Fitting a nanobody to a bacterial cyclase

This site on a bacterial cyclase poses a mixed chemical problem: two helical stretches and a loop place aromatic and aliphatic side chains close to several acidic ones. A binder has to cover the greasy surface while leaving the carboxylates with water or polar partners.

Target sequence: MNQYVSVTVWKWSEPLDWVKMQEEQAGYMKDAPKGTTVRWFQIDEKTHGSVLTFASKEVYDNMKAEVDEHRSTQTACELIHVHEGVVKAESWAQACDHGH

Starting nanobody: DVQLVESGGGLVHPGGSLRLSCAASGRTDDLGVMGWFRQAPGKDREFVAAIYLGSGRTYYADSVQGRFTISRDNDKNSVYLQMNSLKPEDTAVYYCAAKLWGWTVDPEKFYKYWGRGTQVTVSS

Predicted structure:
């Protein structure tokens, strides 16, 4: 099944506290569904982005109501952008196969 | 694609104990949270307890804290609810429920899979 990606951008009322943010992310991911990944990145002092990937759109659809509620109830930050979609193409730089 | 089957309900006197079991089958590898809800006659269904299957972290409703214990056996795809010091107000149909993941465990609207329920009656 193709992976599903949710990309979001968040604006904070205070400068980003990456120590606290990393702790919260690790907590959430401890029990995430198999195949879920997340990367948070800094855009500026008060803005971060998130790339959240689920193993499939079916996995995301099963969680969508809770994802939407979680995003809408944040008080320290505001959701600015949401872009979501099915992964249709994916590539990696390949190491040489060592099957000598 | 996930089926939940409860067992272990019954009739017990106040102060007694019961152990409920919930066995999950089907596509269980994706389950992240399992829990118990209950519905007493004439009342809304309410959260009782939940466990994160990966970490083993547990959560309890205030009304059962200290009396009920949720546990898991991942090898058997099962969760258990040990109910001690039972009171007449614990009388209800108990439902096993499961979902993939979440920030909270107590809103029933986020649980996708549900069992048929098992009756627990606490009567003198």
């Amino acid at each position: 099944m193709n992976q599903y990606v949710s990309v979001t951008v968040w604006k904070w009322s205070e400068p980003l506290d990456w120590v606290k943010m990393q702790e919260e992310q690790a907590g959430y991911m401890k029990d995430a569904p198999k195949g879920t990944t997340v990367r948070w990145f800094q855009i500026d002092e008060k803005t971060h982005g998130s790339v959240l990937t689920f193993a499939s759109k079916e996995v995301y659809d099963n969680m969508k109501a809770e994802v939407d509620e979680h995003r809408s109830t944040q008080t320290a930050c505001e959701l600015i952008h949401v872009h979501e979609g099915v992964v249709k193409a994916e590539s990696w730089a390949q190491a040489c196969d060592h099957g000598h | 694609d996930v089926q939940l089957v409860e067992s272990g309900g019954g009739l017990v006197h106040p102060g007694g104990s019961l152990r409920l079991s919930c066995a999950a089958s089907g596509r269980t590898d994706d389950l992240g949270v399992m829990g118990w809800f209950r519905q007493a006659p004439g009342k809304d269904r309410e959260f009782v307890a939940a466990i994160y299957l990966g970490s083993g972290r547990t959560y309890y409703a205030d009304s059962v804290q200290g009396r009920f214990t949720i546990s898991r056996d991942n090898d058997k795809n099962s969760v258990y609810l040990q109910m001690n010091s039972l009171k007449p107000e614990d009388t209800a149909v108990y439902y096993c429920a499961a979902k993939l993941w979440g920030w909270t465990v107590d809103p029933e609207k986020f649980y996708k899979y549900w069992g048929r329920g098992t009756q627990v009656t606490v009567s003198s």

All structures and outcomes here are predictions from a structural model, plausible but untested by experiment. Numbering runs sequentially along each chain and follows no antibody scheme.

At the start, the binder's CDR3 supplies most of the contacts. Its W101 and W103 lie against target Y28 and nearby residues, while its K99 and K109 form salt bridges with target E66 and E69. Each mutant is made from, and compared with, the best design so far, called the baseline.

1. How do Y52R in CDR2 and T104V and P107N in CDR3 affect recognition of the target? Result: Predicted recognition suffers. In the baseline, binder Y52 rests on target D31, T104 makes a backbone hydrogen bond to target E66, and P107 has no steady partner. The mutant cannot be placed reliably, so its contacts offer no explanation.

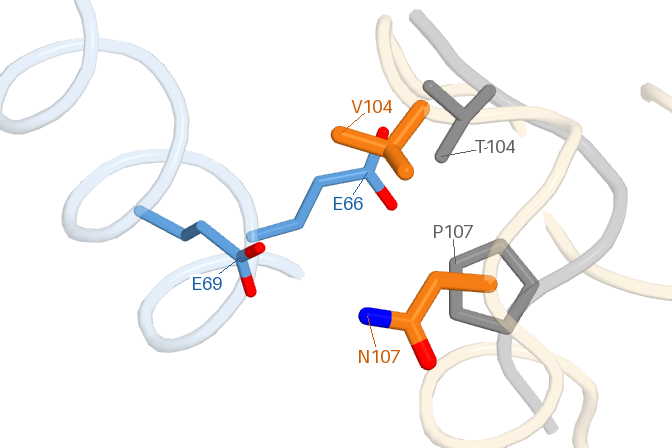
T104V and P107N near target E66 and E69, with old side chains in gray, new ones in orange and target residues in blue. These views use one predicted model apiece and draw its polar contacts as dashes; the text follows the consensus of the predictions, so the two can differ.

2. Do L100R and T104V, both in CDR3, give a gain of affinity? Result: No, predicted affinity falls. Arginine puts a long, charged chain where binder L100 leans on target N62, and valine swaps the threonine hydroxyl for a methyl group. No dependable binding geometry emerges to show which matters.

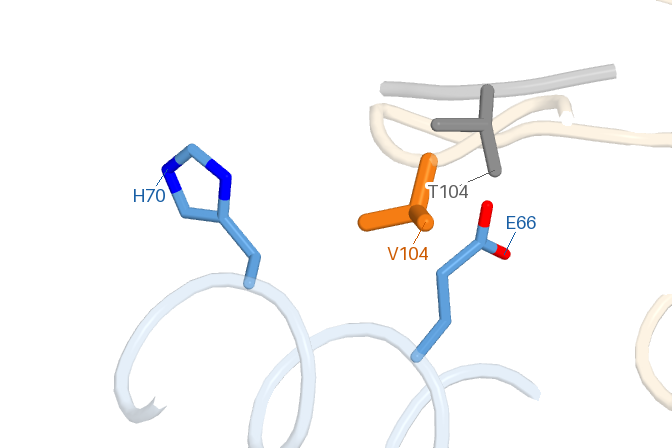
T104V beside target E66 and H70.

3. If only mutants that improve binding are kept, does T104V with P107N qualify? Result: It doesn't; modelled binding goes down. Replacing proline frees the CDR3 backbone and adds a polar amide, but the complex is again uncertain. Y52R is therefore not needed for a loss like that of mutant 1.

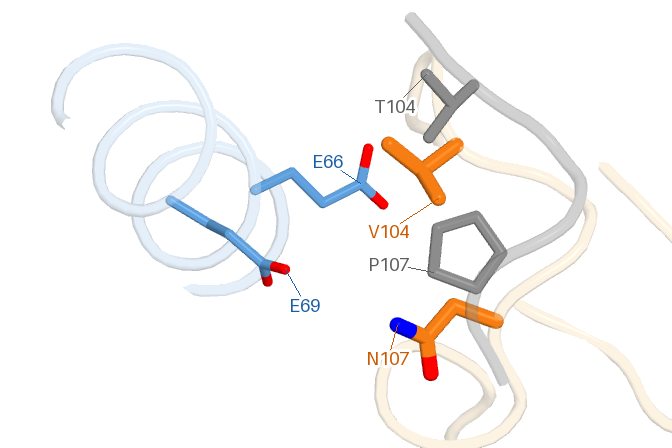
T104V and P107N with target E66 and E69.

4. Does the mutant with T104V, D106T and P107N grip the target more tightly? Result: Seemingly not; its predicted grip loosens. Binder D106, in CDR3, has no steady target contact. Removing a negative charge might suit an acidic site, yet it does not rescue the other two replacements, and the pose stays unresolved.

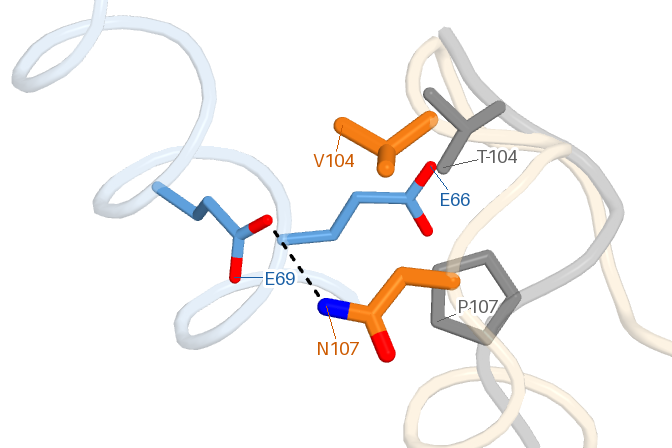
T104V and P107N shown against target E66 and E69.

5. What do Y52R and the CDR3 replacement K109R do to recognition? Result: It is predicted to suffer. Arginine could in principle pair with target D31 from position 52 and preserve the salt bridge to target E69 from position 109. The model supports no firm arrangement, so matching charges on paper is not enough.

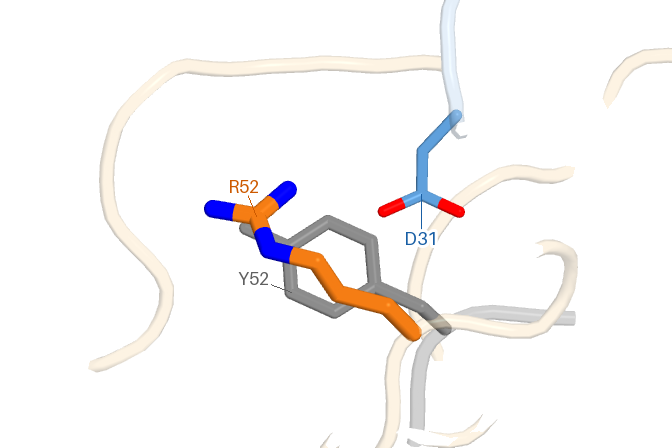
Y52R next to target D31.

6. Is the CDR3 pair W101M and F110Y an affinity gain? Result: No, it reduces computed affinity. Binder W101 hydrogen-bonds to the backbone of target Y28 and contacts Y28, D31, A32, P33 and M63. Methionine lacks both its broad ring and its NH donor. Tyrosine adds a hydroxyl where binder F110 covers target A65, E66 and E69. Either could explain why the mutant finds no settled position.

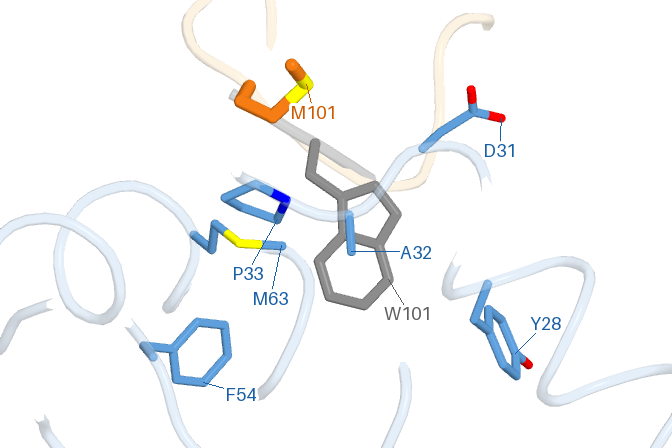
W101M among target Y28, D31, A32, P33, F54 and M63.

7. Does V33I in CDR1, combined with Y52R and T104V, count as an improvement? Result: It doesn't; expected binding drops. Isoleucine enlarges a binder residue with no steady target contact. The mutant's placement is too doubtful to reveal a cause, and the starting design remains the baseline.

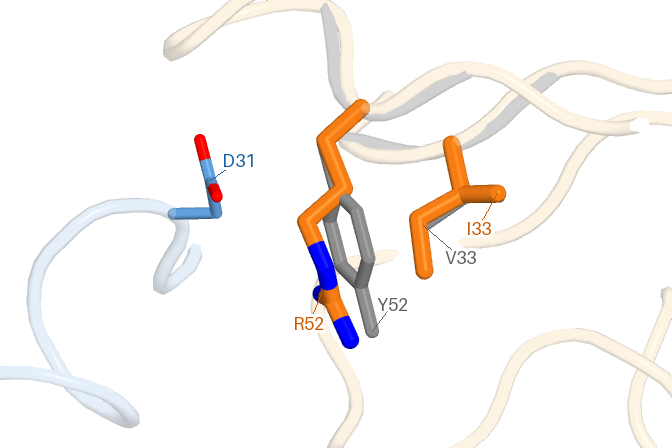
Y52R and V33I near target D31, with the mutant laid onto the baseline's pose.

8. Does the mutant with L100R, T104V and P107N hold on more tightly? Result: Seemingly yes, by a large predicted margin, and all three replacements enter the baseline. Binder R100 hydrogen-bonds to the backbone of target N62. V104 keeps the backbone bond to target E66 and nestles against E66, E69 and H70, while N107 touches and hydrogen-bonds to target E69. The pose also shifts: binder Y52 moves from target D31 to Y28, G54 gains a backbone bond to target D31, and S55 bonds to the backbone of target G27. Since mutants 2 and 3 each contain two of these replacements and lose ground, R100 and N107 appear to need each other, at least alongside V104.

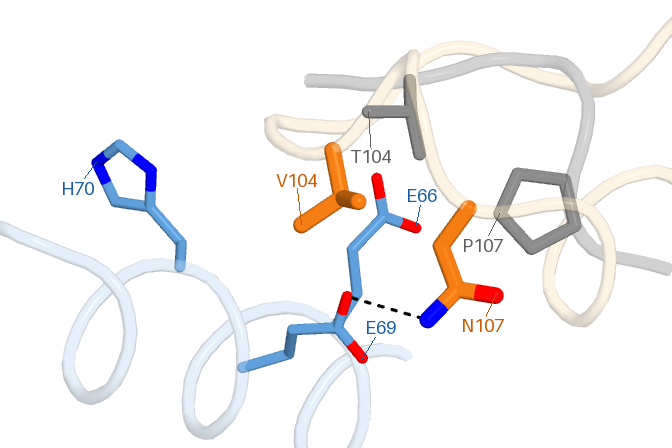
T104V and P107N beside target E66, E69 and H70.

9. How does recognition respond to Y52V and G54R in CDR2, together with F110H? Result: In the model it suffers badly, leaving no trustworthy pose. Valine shortens the binder side chain resting on target Y28, arginine may crowd the backbone bond from binder G54 to target D31, and histidine makes the ring at 110 smaller and more polar. Their effects cannot be separated.

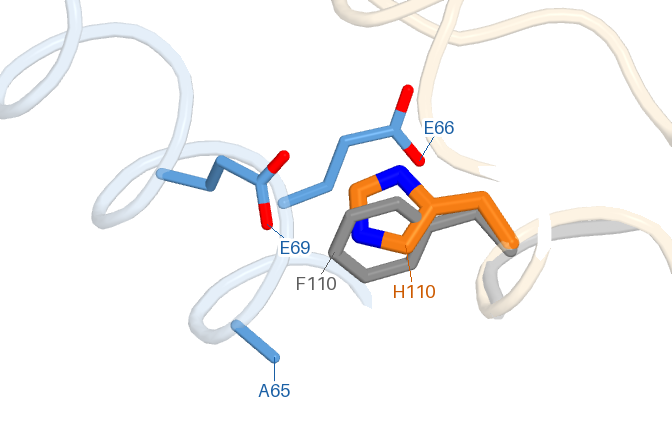
F110H by target A65, E66 and E69, with the mutant laid onto the baseline's pose.

10. Do L53Y in CDR2 and F110I raise affinity? Result: No, predicted affinity falls sharply. Binder L53 only grazes target D31, and tyrosine adds bulk there. Isoleucine stays hydrophobic but lacks the flat face that F110 presents to the target helix. With the geometry undetermined, poor shape fit is only an inference.

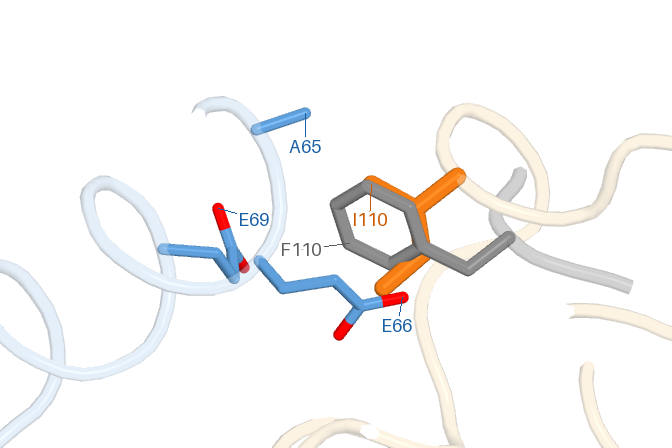
F110I against target A65, E66 and E69.

11. Does Y59F in CDR2, with W101N and G102F in CDR3, qualify as a better binder? Result: It doesn't; computed binding goes down. Binder N101 merely brushes target N62, M63 and E66, while F102 takes over the tryptophan's contacts with target Y28, D31, A32 and P33. Position 59 loses its faint touch on target Y28. CDR2 rearranges too: Y52 returns to target D31 and R57 forms a salt bridge with it, but the G54 bond to target D31 and the S55 bond to target G27 disappear. A neighbouring ring can apparently fill the patch, although phenylalanine cannot supply the tryptophan's hydrogen bond.

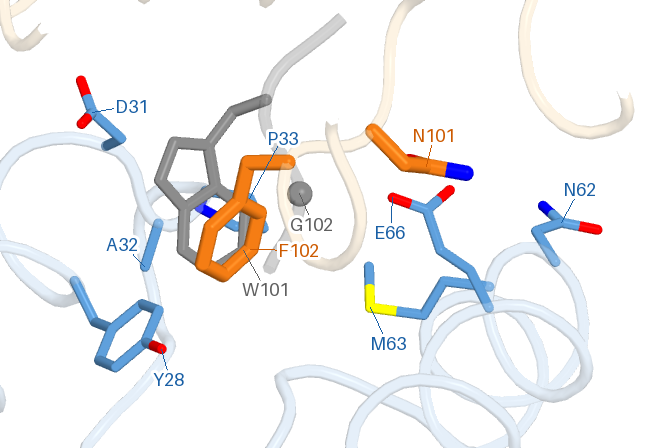
W101N and G102F among target Y28, D31, A32, P33, N62, M63 and E66.

12. Is the grip tighter with the CDR3 replacements W103N and V104M? Result: Seemingly not; the modelled grip is far looser, with no clear docking position. Binder W103 reaches target Y28, L52, F54, M63, V67 and H70, a largely hydrophobic pocket that small, polar asparagine would probably leave unfilled. Methionine may also be too long for the space V104 occupies.

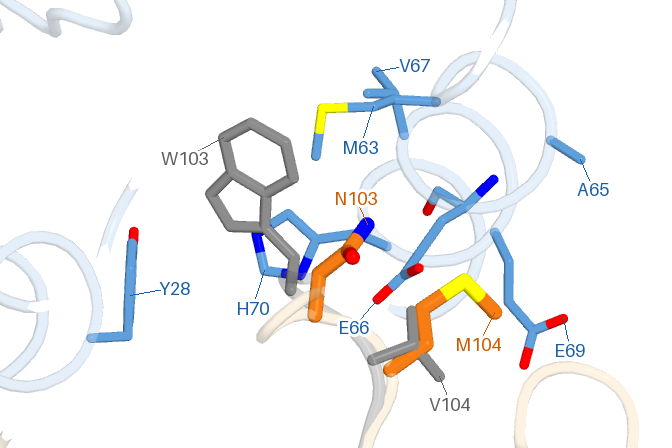
W103N and V104M near target Y28, M63, E66, V67, E69 and H70, with the mutant laid onto the baseline's pose.

13. What is the effect of Y59F, R100F and G102D on recognition? Result: Predicted recognition suffers greatly. Phenylalanine at 100 has no side-chain donor for the backbone of target N62, and aspartate brings a negative charge to where binder G102 skims target M63 and E66. Both are plausible causes, but the complex is too ill-defined to test them or to clear Y59F.

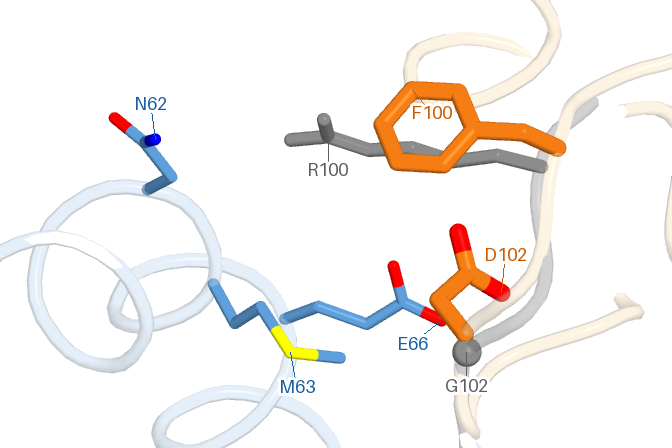
R100F and G102D by target N62, M63 and E66, with the mutant laid onto the baseline's pose.

14. Are Y52R and R57Q, both in CDR2, a gain-of-affinity pair? Result: Yes, predicted affinity improves, and both join the baseline. Binder R52 lies against target Y28 as the tyrosine did, a contact that can suit arginine's flat, charged end. Q57 gives up the salt bridge to target E24, stays against target G27 and gains a hydrogen bond to the backbone of target Y28. Neither replacement is isolated. Y52R also appears in mutants 1, 5 and 7, so its value may depend on the shifted pose or its companions.

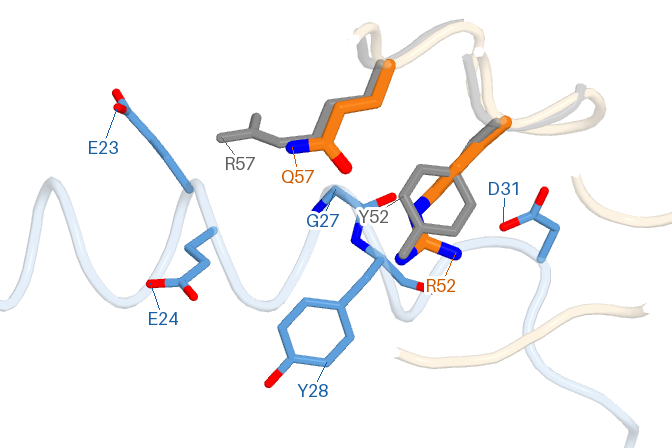
R57Q and Y52R with target E23, E24, G27, Y28 and D31.

15. If better binding is the requirement, do R100V and W101M meet it? Result: They don't; predicted binding drops steeply. The pair removes the binder's side-chain donors to the backbones of target N62 and Y28, along with the ring covering target M29, D31, A32, P33 and M63. Those losses plausibly explain why no convincing complex forms.

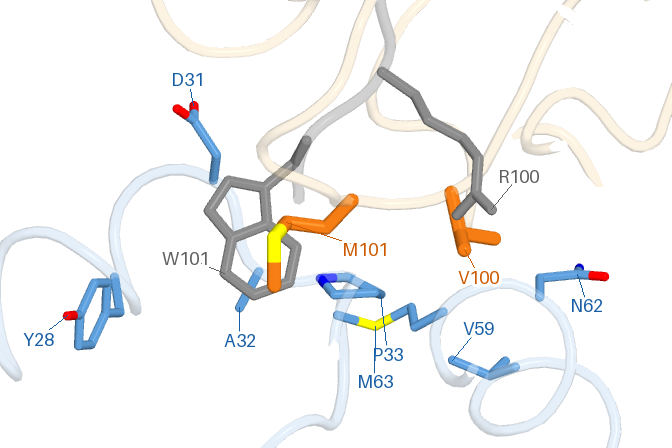
W101M and R100V among target Y28, D31, A32, P33, N62 and M63.

16. Does G32D in CDR1, with V104K and F110Q, give a firmer hold? Result: Seemingly not; the expected hold is much weaker and the orientation uncertain. Binder G32 sits at the edge of target D31, so aspartate risks repulsion. Lysine and glutamine could partner the target's glutamates, but they displace two nonpolar side chains that fit against that helix.

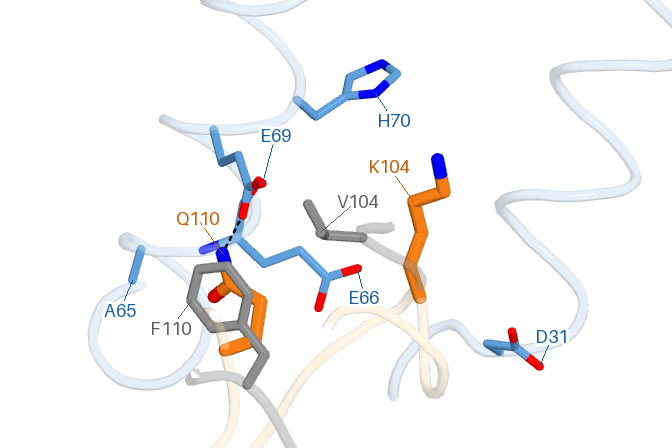
V104K and F110Q near target A65, E66, E69 and H70.

17. How do R100D, V104T and N107A change recognition? Result: Computed recognition suffers heavily. Binder D100 loses the bond to target N62, and A107 retains only a light touch on target E69. T104 keeps valine's contacts and adds a hydrogen bond to target E66. Elsewhere, binder W101 loses target M29, while binder D106 no longer sits near the like charge of target E69. The added bond and eased repulsion seem not to offset the losses, consistent with mutant 8.

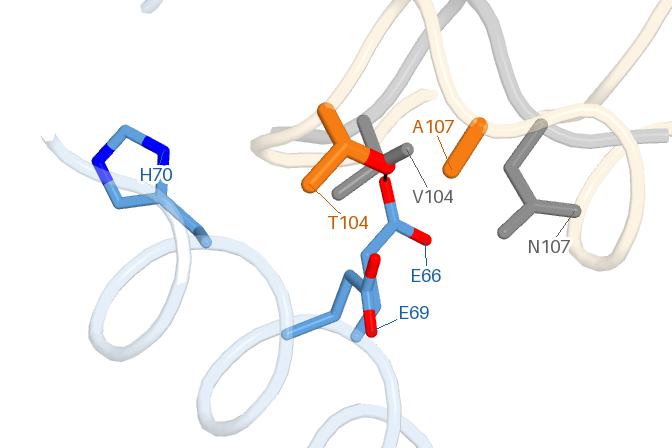
V104T and N107A with target E66, E69 and H70.

18. Do G54K and G102N increase affinity? Result: No, modelled affinity is far lower, and the binder's position is indeterminate. Binder G54 makes a backbone bond to target D31, and G102 lies just within reach of target E66. Added side chains may cause crowding or disfavor the turns that glycine allows, even though lysine's charge complements the site.

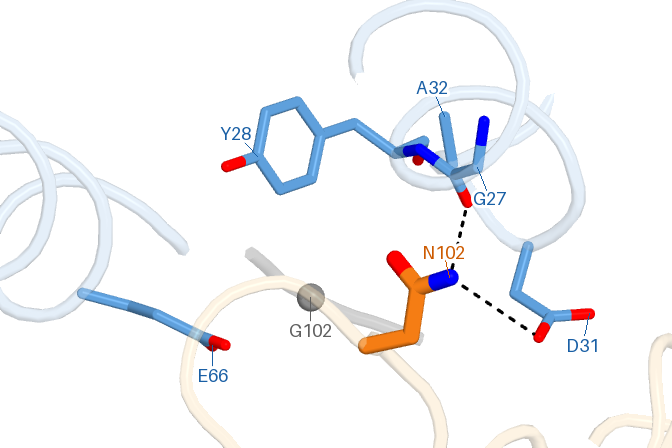
G102N near target G27, Y28, D31, A32 and E66.

19. Does S55H in CDR2, with K99H and V104N in CDR3, earn a place as an improvement? Result: It doesn't; predicted binding falls a long way. Binder S55 bonds to the backbone of target G27 and touches target K30, where histidine may be too bulky. Mostly neutral histidine is a poor stand-in for K99's salt bridge to target E66, and asparagine makes position 104 polar. No reliable structure distinguishes these explanations.

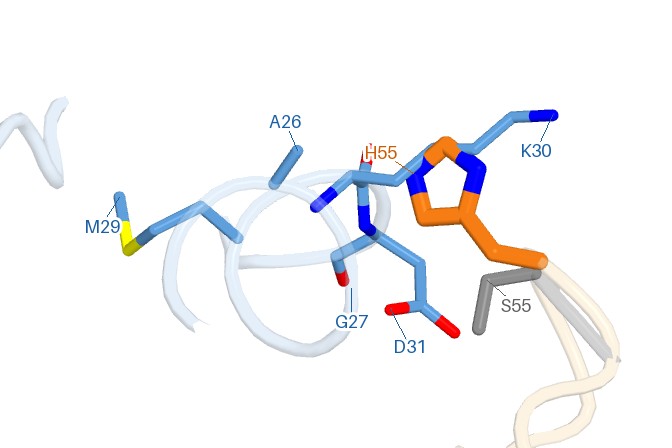
S55H by target A26, G27, M29, K30 and D31, with the mutant laid onto the baseline's pose.

The best design is mutant 14, carrying Y52R, R57Q, L100R, T104V and P107N. It is predicted to bind far better than the starting nanobody, although confidence in its interface is only moderate.

Final sequence: DVQLVESGGGLVHPGGSLRLSCAASGRTDDLGVMGWFRQAPGKDREFVAAIRLGSGQTYYADSVQGRFTISRDNDKNSVYLQMNSLKPEDTAVYYCAAKRWGWVVDNEKFYKYWGRGTQVTVSS

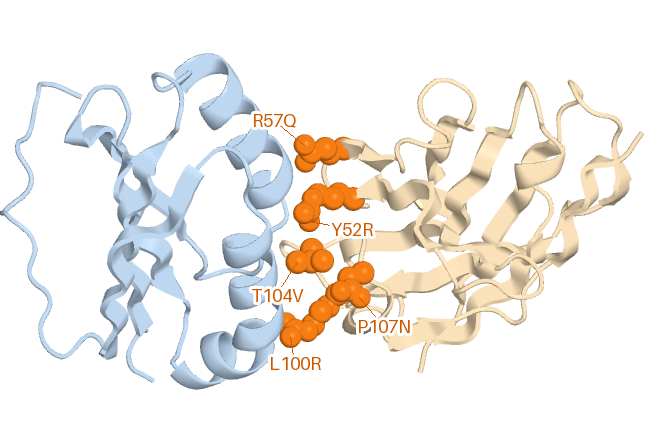
The whole final complex, with the target in pale blue, the binder in pale orange and the side chains that differ from the start as orange spheres.

Because every mutant combines replacements, the preferences at single positions remain inferences. The predictions favor a CDR3 core of two tryptophans: W101 covering target Y28, M29, D31, A32, P33 and M63, and W103 reaching target L52, F54, V67 and H70. Along the target helix bearing E66 and E69, they favor compact V104 and flat, nonpolar F110, with K99 and K109 supplying salt bridges. Binder R100 and N107 are favored together, as hydrogen-bond partners for the backbone of target N62 and for target E69.

In CDR2, the predictions favor R52 against target Y28, small residues at 54 and 55, and Q57 bonding to the target backbone. They argue against shrinking the tryptophans, replacing F110, enlarging the glycines at 54 and 102, or introducing acids near the target's carboxylates. Above all, they favor judging replacements in combination, since the same side chain can appear in both a loss and a gain.